# Fitting a nanobody to a methionine-rich site on a Sphingomonas copper-binding protein

This site posed a problem of mixed chemistry. Methionines, a tryptophan and a proline offered greasy surface, but beside them lay threonines, an asparagine and positively charged side chains. A binder had to cover the first group without stranding the second away from water.

The target was a copper-binding protein from Sphingomonas, possibly just one domain of it: MTTKSIIIAGTALLLAPGSTTAWAQSAKPAAAAKVGTGAGTITALDTRAGTVTIKHGAIPAIGWPAMTMTFRASPPTLLKNLRTGQRVGFTAKAQGMNAEVTAIRPQ

The starting binder was a nanobody: QVQLVESGGGLVQAGGSLRLSCTASGRTSDLMVVAWFRQAPGKERDRVSAIFLESGFAWYHDSVKGRFTISRDNAKNTVYLQMNSLKPEDTAVYYCAAYKPGTYIGFDTADYWGQGTQVTVSS

Computed backbone of the complex, before any changes:
Amino acid sequence: MTTKSIIIAGTALLLAPGSTTAWAQSAKPAAAAKVGTGAGTITALDTRAGTVTIKHGAIPAIGWPAMTMTFRASPPTLLKNLRTGQRVGFTAKAQGMNAEVTAIRPQ
Amino acid sequence: QVQLVESGGGLVQAGGSLRLSCTASGRTSDLMVVAWFRQAPGKERDRVSAIFLESGFAWYHDSVKGRFTISRDNAKNTVYLQMNSLKPEDTAVYYCAAYKPGTYIGFDTADYWGQGTQVTVSS
Repeated sequence: MTTKSIIIAGTALLLAPGSTTAWAQSAKPAAAAKVGTGAGTITALDTRAGTVTIKHGAIPAIGWPAMTMTFRASPPTLLKNLRTGQRVGFTAKAQGMNAEVTAIRPQ
Repeated sequence: QVQLVESGGGLVQAGGSLRLSCTASGRTSDLMVVAWFRQAPGKERDRVSAIFLESGFAWYHDSVKGRFTISRDNAKNTVYLQMNSLKPEDTAVYYCAAYKPGTYIGFDTADYWGQGTQVTVSS
């Protein structure tokens, strides 16, 4: 599940015994994204959806083994001039299974 | 075309266990990831766990880590969710979903969905 920070007015929570609150509240907490560097081969591109599929080596900073994963590009223009079969280096940002590339370049 | 069928839901007391199964039929060689989602009444659907079928790599939502285990038997085209130490908060309809290679693994982007199976945890 992707959790977005939303500042939801305005319920402060009054907690028993004697805890505050009324109404605040409530921004949903965002899960922290993990960021890591990966390398691999592009096996598919979908420029309409702004996605790239990469068979990549391990990305220890986000806890992923070698595998094939489909990333959204953020921004989608990162995918301009890429093609299937290219070896690439990339920066991944993952929130759970929701994966983005924020930088990607041929190697 | 792939069909997914869940089974194993039911009523269980808090602290108890259930095992859900998701069996795939049809062109199952096209599947890359199987995930379990759940939806309680009035709540957003939430992804609980997922497994990459080739590697066996598994992901868990923090709310279920240490209590739920996802596994697969590729020969039977079946994915299991072992749910231990169940709490009333785990009460939901549980759905199996599957993603083909190249599909972004988002909440509404799965290529195939099962019909759902009810899990009810009484206090």

All structures and outcomes here were computed rather than measured, with each effect resting on a model's assessment of the predicted interface. Numbering runs sequentially along each chain, not by an antibody scheme.

At the start, the binder's CDR2 residues Phe52, Phe57 and Trp59 covered the target's Trp64, Pro65, Met67, Met69, Gly96 and Met97. CDR3 reached across to the target's Thr70, Arg72 and Asn98. From the framework, Glu44 formed a salt bridge with the target's Lys28, and Arg47 hydrogen-bonded to its Asn98.

## CDR3 and the target's charged residues

The first step put glutamate in place of the binder's Tyr104, which had rested against the target's Thr70, Arg72 and Asn98. The variant came out far behind the starting design in the prediction. No reliable pose emerged, suggesting that an opposite charge near Arg72 could not substitute for a broad ring.

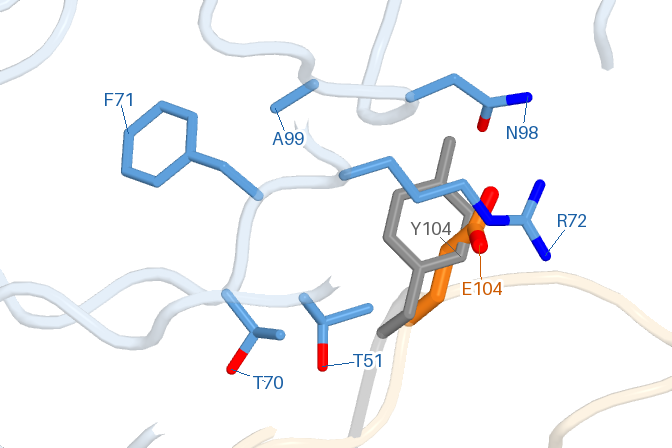
Glutamate (orange) in place of Tyr104 (gray), overlaid on the earlier pose, with target residues including Thr70, Arg72 and Asn98 in blue. These views use one predicted model apiece and draw its polar contacts as dashes; the text follows the consensus of the predictions, so the two can differ.

Next came lysine in place of Pro101 and aspartate in place of Phe107. The proline had no lasting target contact, and the phenylalanine lay against the target's Thr2. This pair was predicted to bind better and became the running best. Asp107 formed a salt bridge with the target's Lys28, Lys101 found no steady partner, and Arg47 lost its hydrogen bond. The new charge pair was a plausible cause, though neither edit was tried alone.

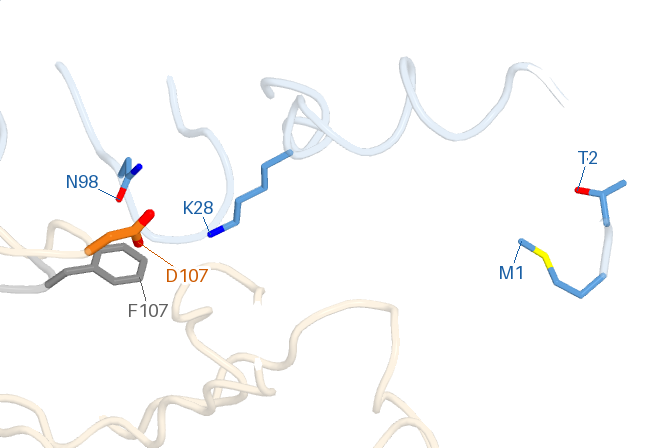
Aspartate in place of Phe107, with the target's Met1, Thr2, Lys28 and Asn98.

The following step put phenylalanine in place of Tyr104, which by now touched the target's Arg72, Asn98 and Ala99. Predicted binding was worse. The ring kept those neighbors and added Thr70 and Phe71, while the binder's Gly102 gained a backbone hydrogen bond to Thr70. The contacts did not explain the loss, although tyrosine's hydroxyl may have suited these polar surroundings.

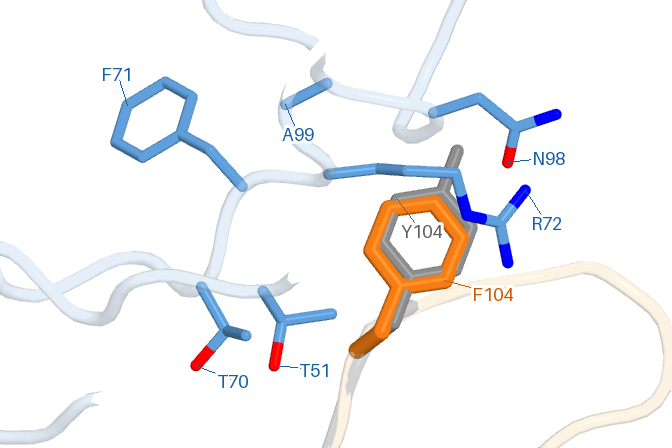
Phenylalanine in place of Tyr104, near the target's Thr70, Phe71, Arg72 and Asn98.

Phenylalanine in place of Tyr104 was then paired with glycine in place of Thr103, a residue that only grazed the target's Thr70. The prediction put this variant behind the running best. Gly103 still grazed Thr70, Gly102 again bonded to it, and Phe104 met Thr70, Arg72 and Ala99. Trimming the neighboring side chain evidently did not rescue phenylalanine.

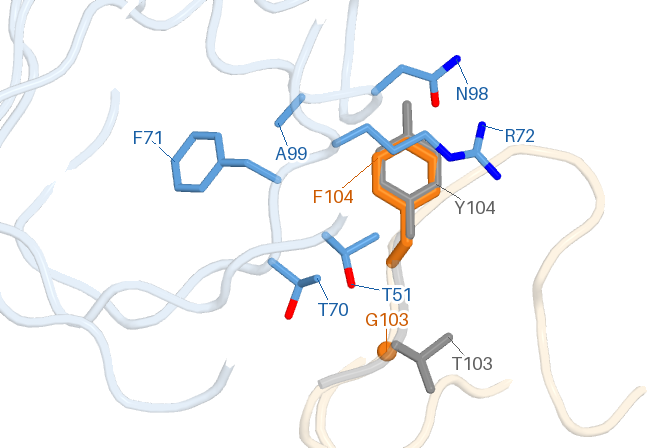
Glycine in place of Thr103 and phenylalanine in place of Tyr104, near the target's Thr70, Arg72 and Ala99.

## The CDR3 tip beside the methionines

Another step put valine in place of Ile105 and proline in place of Gly106. The isoleucine had contacted the target's Met69 and Met97, and the glycine brushed its Asn98. The result was predicted to bind worse. Val105 reached only Met97, while Pro106 still brushed Asn98. Gains elsewhere, including hydrogen bonds from the binder's Thr103 and Tyr104, did not compensate. Valine may have been too short, or proline too restrictive for the loop.

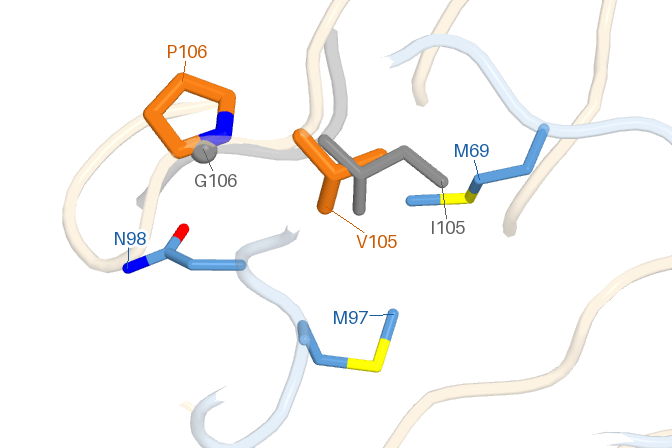
Valine in place of Ile105 and proline in place of Gly106, with the target's Met69, Met97 and Asn98.

Tyrosine in place of Gly106 came next, together with phenylalanine in place of Tyr104, so both positions bordering the target's Asn98 changed. This combination fell far behind in the prediction. Tyr106 leaned on Arg72 and hydrogen-bonded to it, but Phe104 now met Thr70, Phe71 and Arg72 without Asn98 or Ala99. The added bulk may have displaced the neighboring ring.

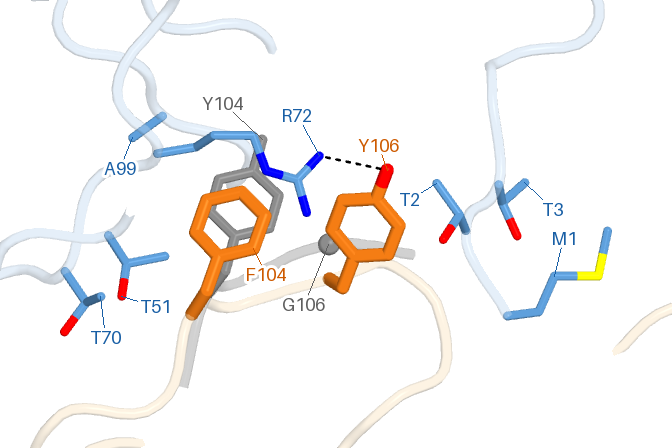
Phenylalanine in place of Tyr104 and tyrosine in place of Gly106, near the target's Thr70, Arg72 and Ala99.

## CDR2 and its CDR3 partners

One step introduced glycine in place of both Phe57 and Asp107. The ring had covered the target's Trp64, Pro65 and Met67, and the acid had paired with its Lys28. Predicted binding was far worse, and the model could not settle on a pose. Hydrophobic cover and a salt bridge disappeared together, so their separate costs remained unknown.

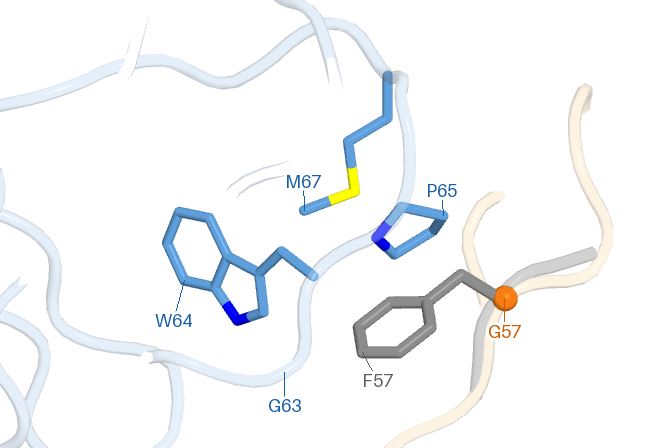
Glycine in place of Phe57, overlaid on the earlier pose, with the target's Trp64, Pro65 and Met67.

Glutamate in place of Asp107, the partner of Lys28, was then combined with phenylalanine in place of Tyr104, the neighbor of Arg72. The variant came out behind in the prediction. Glu107 merely skimmed the target's Asn98, and the binder's Glu44 took up the bridge to Lys28. Phe104 touched Thr70, Phe71, Arg72 and Asn98. Since phenylalanine had already lost on its own, the longer acid could not be singled out.

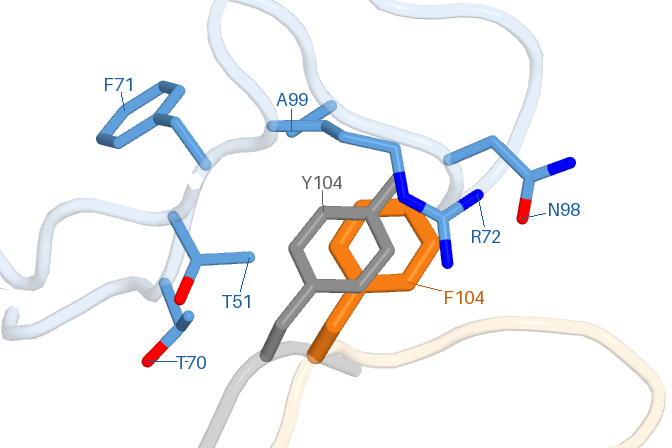
Phenylalanine in place of Tyr104, beside the target's Thr70, Phe71, Arg72 and Asn98.

Serine in place of Trp59 followed, along with glutamate in place of Tyr104. The tryptophan had lain over the target's Gly96 and Met97, and the tyrosine against Arg72, Asn98 and Ala99. The pair was predicted to bind far worse, with no dependable placement. Glutamate alone had done similar damage earlier, so this revealed little about Trp59.

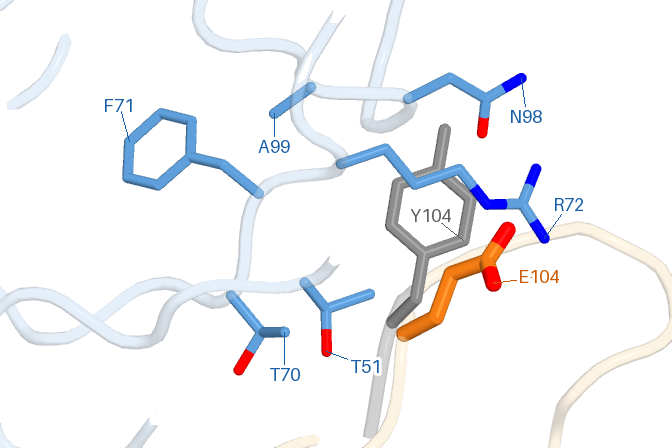
Glutamate in place of Tyr104, overlaid on the earlier pose, near the target's Arg72, Asn98 and Ala99.

The next step put tyrosine in place of Phe52, which touched the target's Met67, Met69 and Met97, and arginine in place of Tyr104, beside Arg72. It landed far behind in the prediction. The pose moved, and Tyr52 hydrogen-bonded to the Met97 backbone but lost Met67, while Ile105 lost Met69. Arg104 sat close to the target's Arg72, so repulsion and poorer methionine cover may both have contributed.

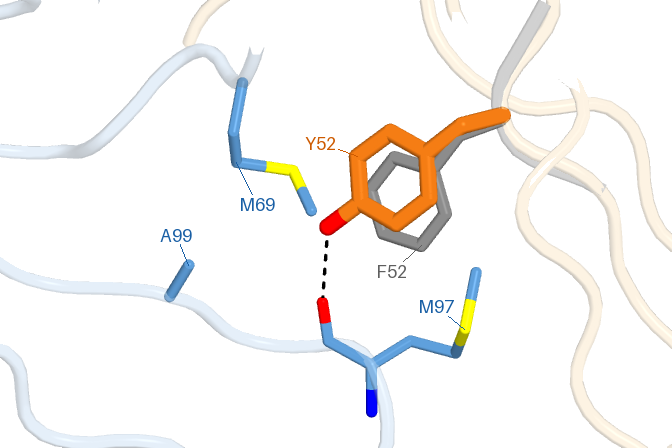
Tyrosine in place of Phe52, with the old binder overlaid on the new pose, near the target's Met69, Met97 and Ala99.

Aspartate in place of Tyr104 was tried alone, at the position facing Arg72, Asn98 and Ala99. It too was predicted to bind far worse, and gave no trustworthy pose. Like glutamate, it probably offered too little surface and was costly to strip of water.

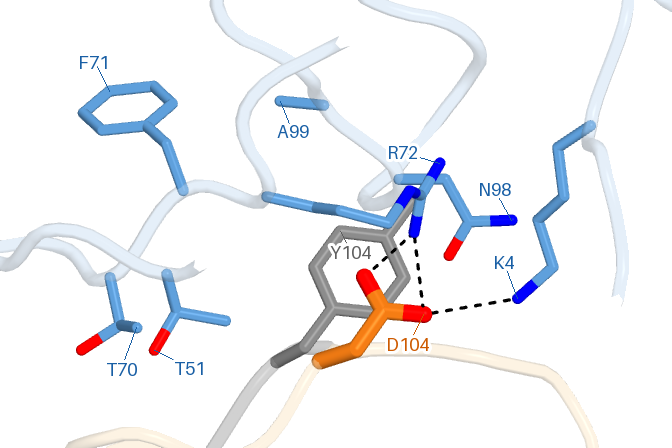
Aspartate in place of Tyr104, near the target's Thr70, Arg72, Asn98 and Ala99.

## The methionine patch

One step put asparagine in place of Ile105, which spanned the target's Met69 and Met97, and serine in place of Asp107, which paired with Lys28. The prediction left it far behind, without a convincing docked arrangement. An amide was likely a poor match for methionines, but the charge at position 107 had gone too.

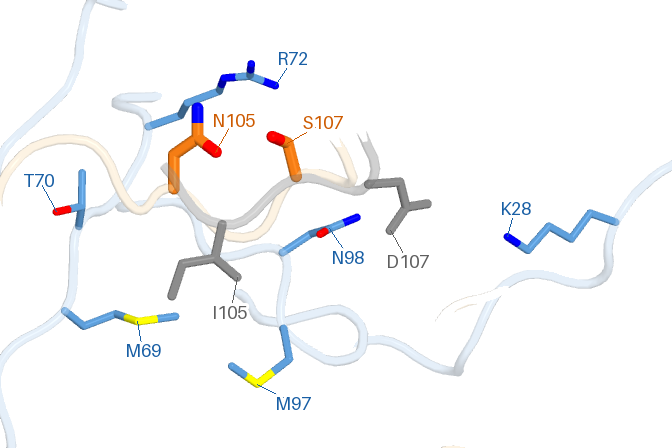
Asparagine in place of Ile105 and serine in place of Asp107, overlaid on the earlier pose, with the target's Lys28, Met69 and Met97.

Leucine in place of Ile105, against those same methionines, came with threonine in place of Ala58, which had no regular target contact. This variant came out ahead in the prediction, and both edits joined the running best. Leu105 kept Met69 and Met97, and Thr58 made no steady contact. The binder's Phe57 gained Met97, while Arg47 left that methionine and recovered its hydrogen bond to Asn98. The patch may have fitted more snugly, though the credit could not be divided.

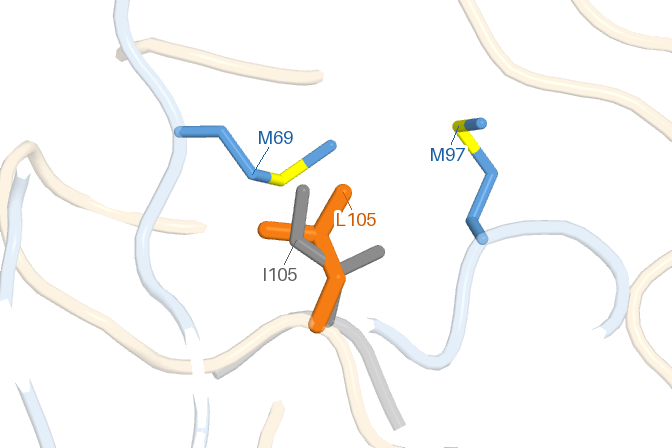
Leucine in place of Ile105, with the target's Met69 and Met97.

Then came aspartate in place of Phe57, whose ring now contacted the target's Trp64, Pro65, Met67 and Met97. Predicted binding became far worse, and no firm pose was found. Together with the earlier glycine variant, this suggested that the spot needed a large nonpolar side chain.

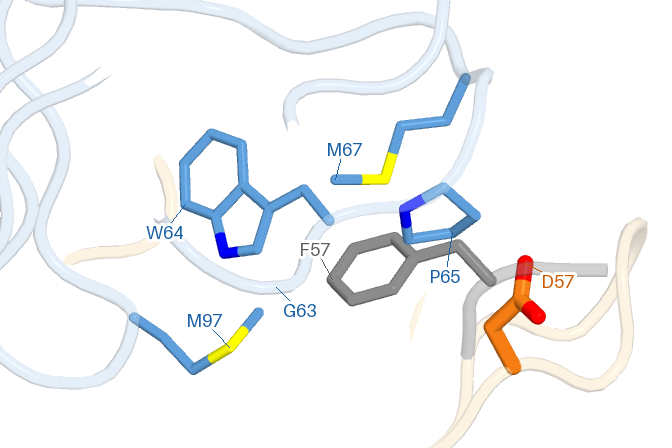
Aspartate in place of Phe57, near the target's Trp64, Pro65, Met67 and Met97.

## The threonine-rich strands

Asparagine went in place of the binder's Gly102, which had only light contact with the target's Thr53 and Thr70. The edit was predicted to bind better and was carried forward. Asn102 hydrogen-bonded to Thr53, probably supplying a polar partner that glycine had no side chain to offer.

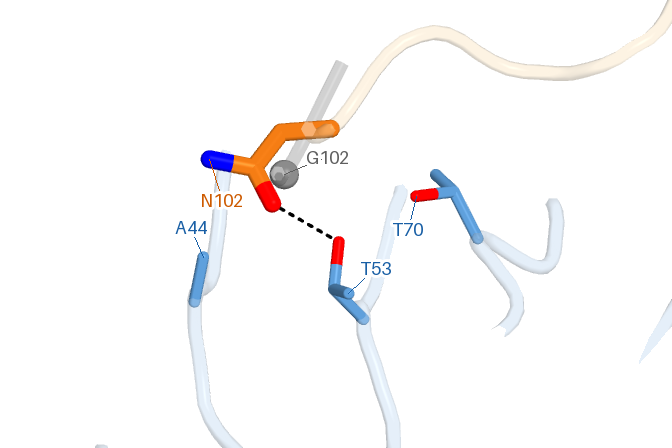
Asparagine in place of Gly102, with the target's Ala44, Thr53 and Thr70.

With leucine in place of Tyr104, still the neighbor of Arg72, Asn98 and Ala99, the design came out behind in the prediction. Leu104 met Thr51, Thr70, Phe71 and Arg72 but missed Asn98 and Ala99. The binder also lost the Arg47 bond to Asn98 and a contact from Asp46 to Lys28. Hydrophobic bulk apparently could not reproduce tyrosine's fit.

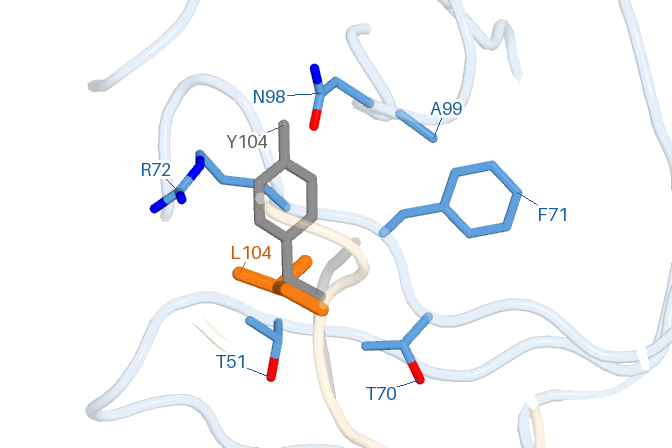
Leucine in place of Tyr104, near the target's Thr51, Thr70, Phe71 and Arg72.

A further step put isoleucine in place of Thr103, which skimmed the target's Thr70, and methionine in place of Tyr104, beside Arg72. The pair was predicted to bind far worse, and its placement was uncertain. Losing the ring probably mattered, but the isoleucine may have added to the cost.

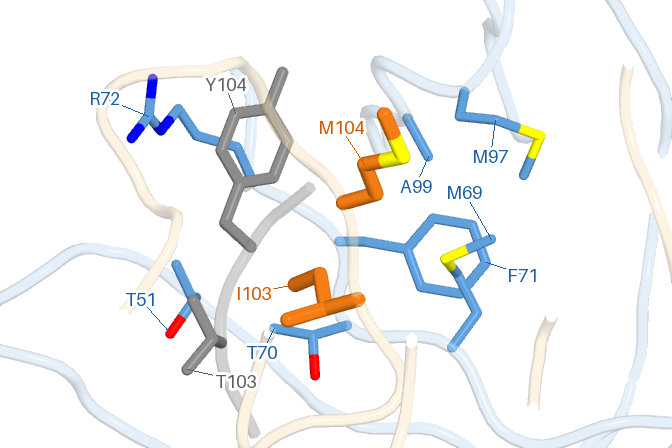
Isoleucine in place of Thr103 and methionine in place of Tyr104, overlaid on the earlier pose, near the target's Thr70, Arg72 and Ala99.

Arginine in place of Tyr104 was also tried by itself, changing the side chain against Arg72, Asn98 and Ala99. It finished behind the running best in the prediction. The binder shifted, leaving Arg104 against Thr70 and near the target's Arg72, where like charges presumably repelled.

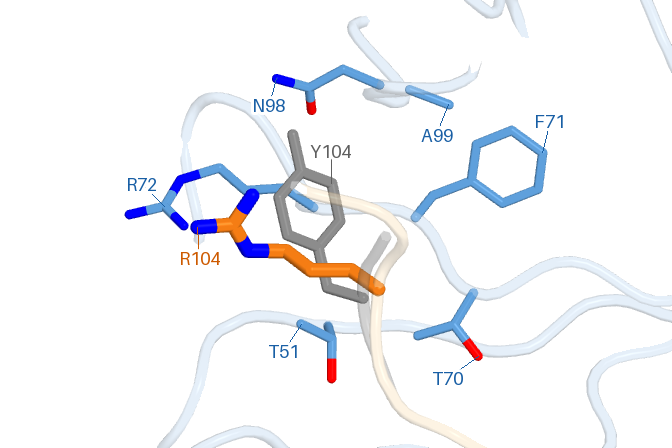
Arginine in place of Tyr104, near the target's Thr70 and Arg72.

## What this target wants from a binder

The best design carried Thr58, Lys101, Asn102, Leu105 and Asp107. It was predicted to bind far better than the start, with a confidently modelled interface.

Its sequence was: QVQLVESGGGLVQAGGSLRLSCTASGRTSDLMVVAWFRQAPGKERDRVSAIFLESGFTWYHDSVKGRFTISRDNAKNTVYLQMNSLKPEDTAVYYCAAYKKNTYLGDDTADYWGQGTQVTVSS

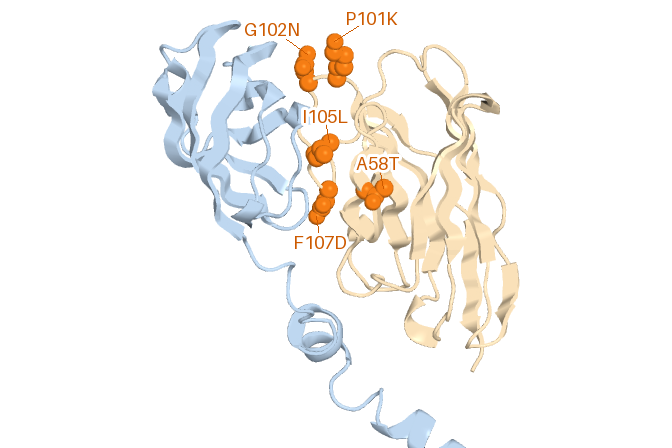
The final complex, with the target pale blue, the binder pale orange and side chains differing from the start as orange spheres.

The predictions favored nonpolar cover over the target's methionines, supplied by the binder's Phe52, Phe57, Trp59 and Leu105. The evidence was clearest for the ring at position 57, since positions 52, 59 and 105 changed only alongside other edits. At position 104, facing the target's Arg72, Asn98 and Ala99, tyrosine came out ahead of every replacement tried.

Around that core, the predictions favored polar partners: the binder's Asn102 for the target's Thr53, and Arg47 for its Asn98. An acid near the target's Lys28 also appeared useful. Asp107 made that bridge when introduced, though framework Asp46 held it in the final model.

The edits to avoid, by these predictions, were a charge of either sign at position 104 and an acid at position 57. Paired edits also argued, less firmly, against small or polar residues at 105 and proline or tyrosine at 106.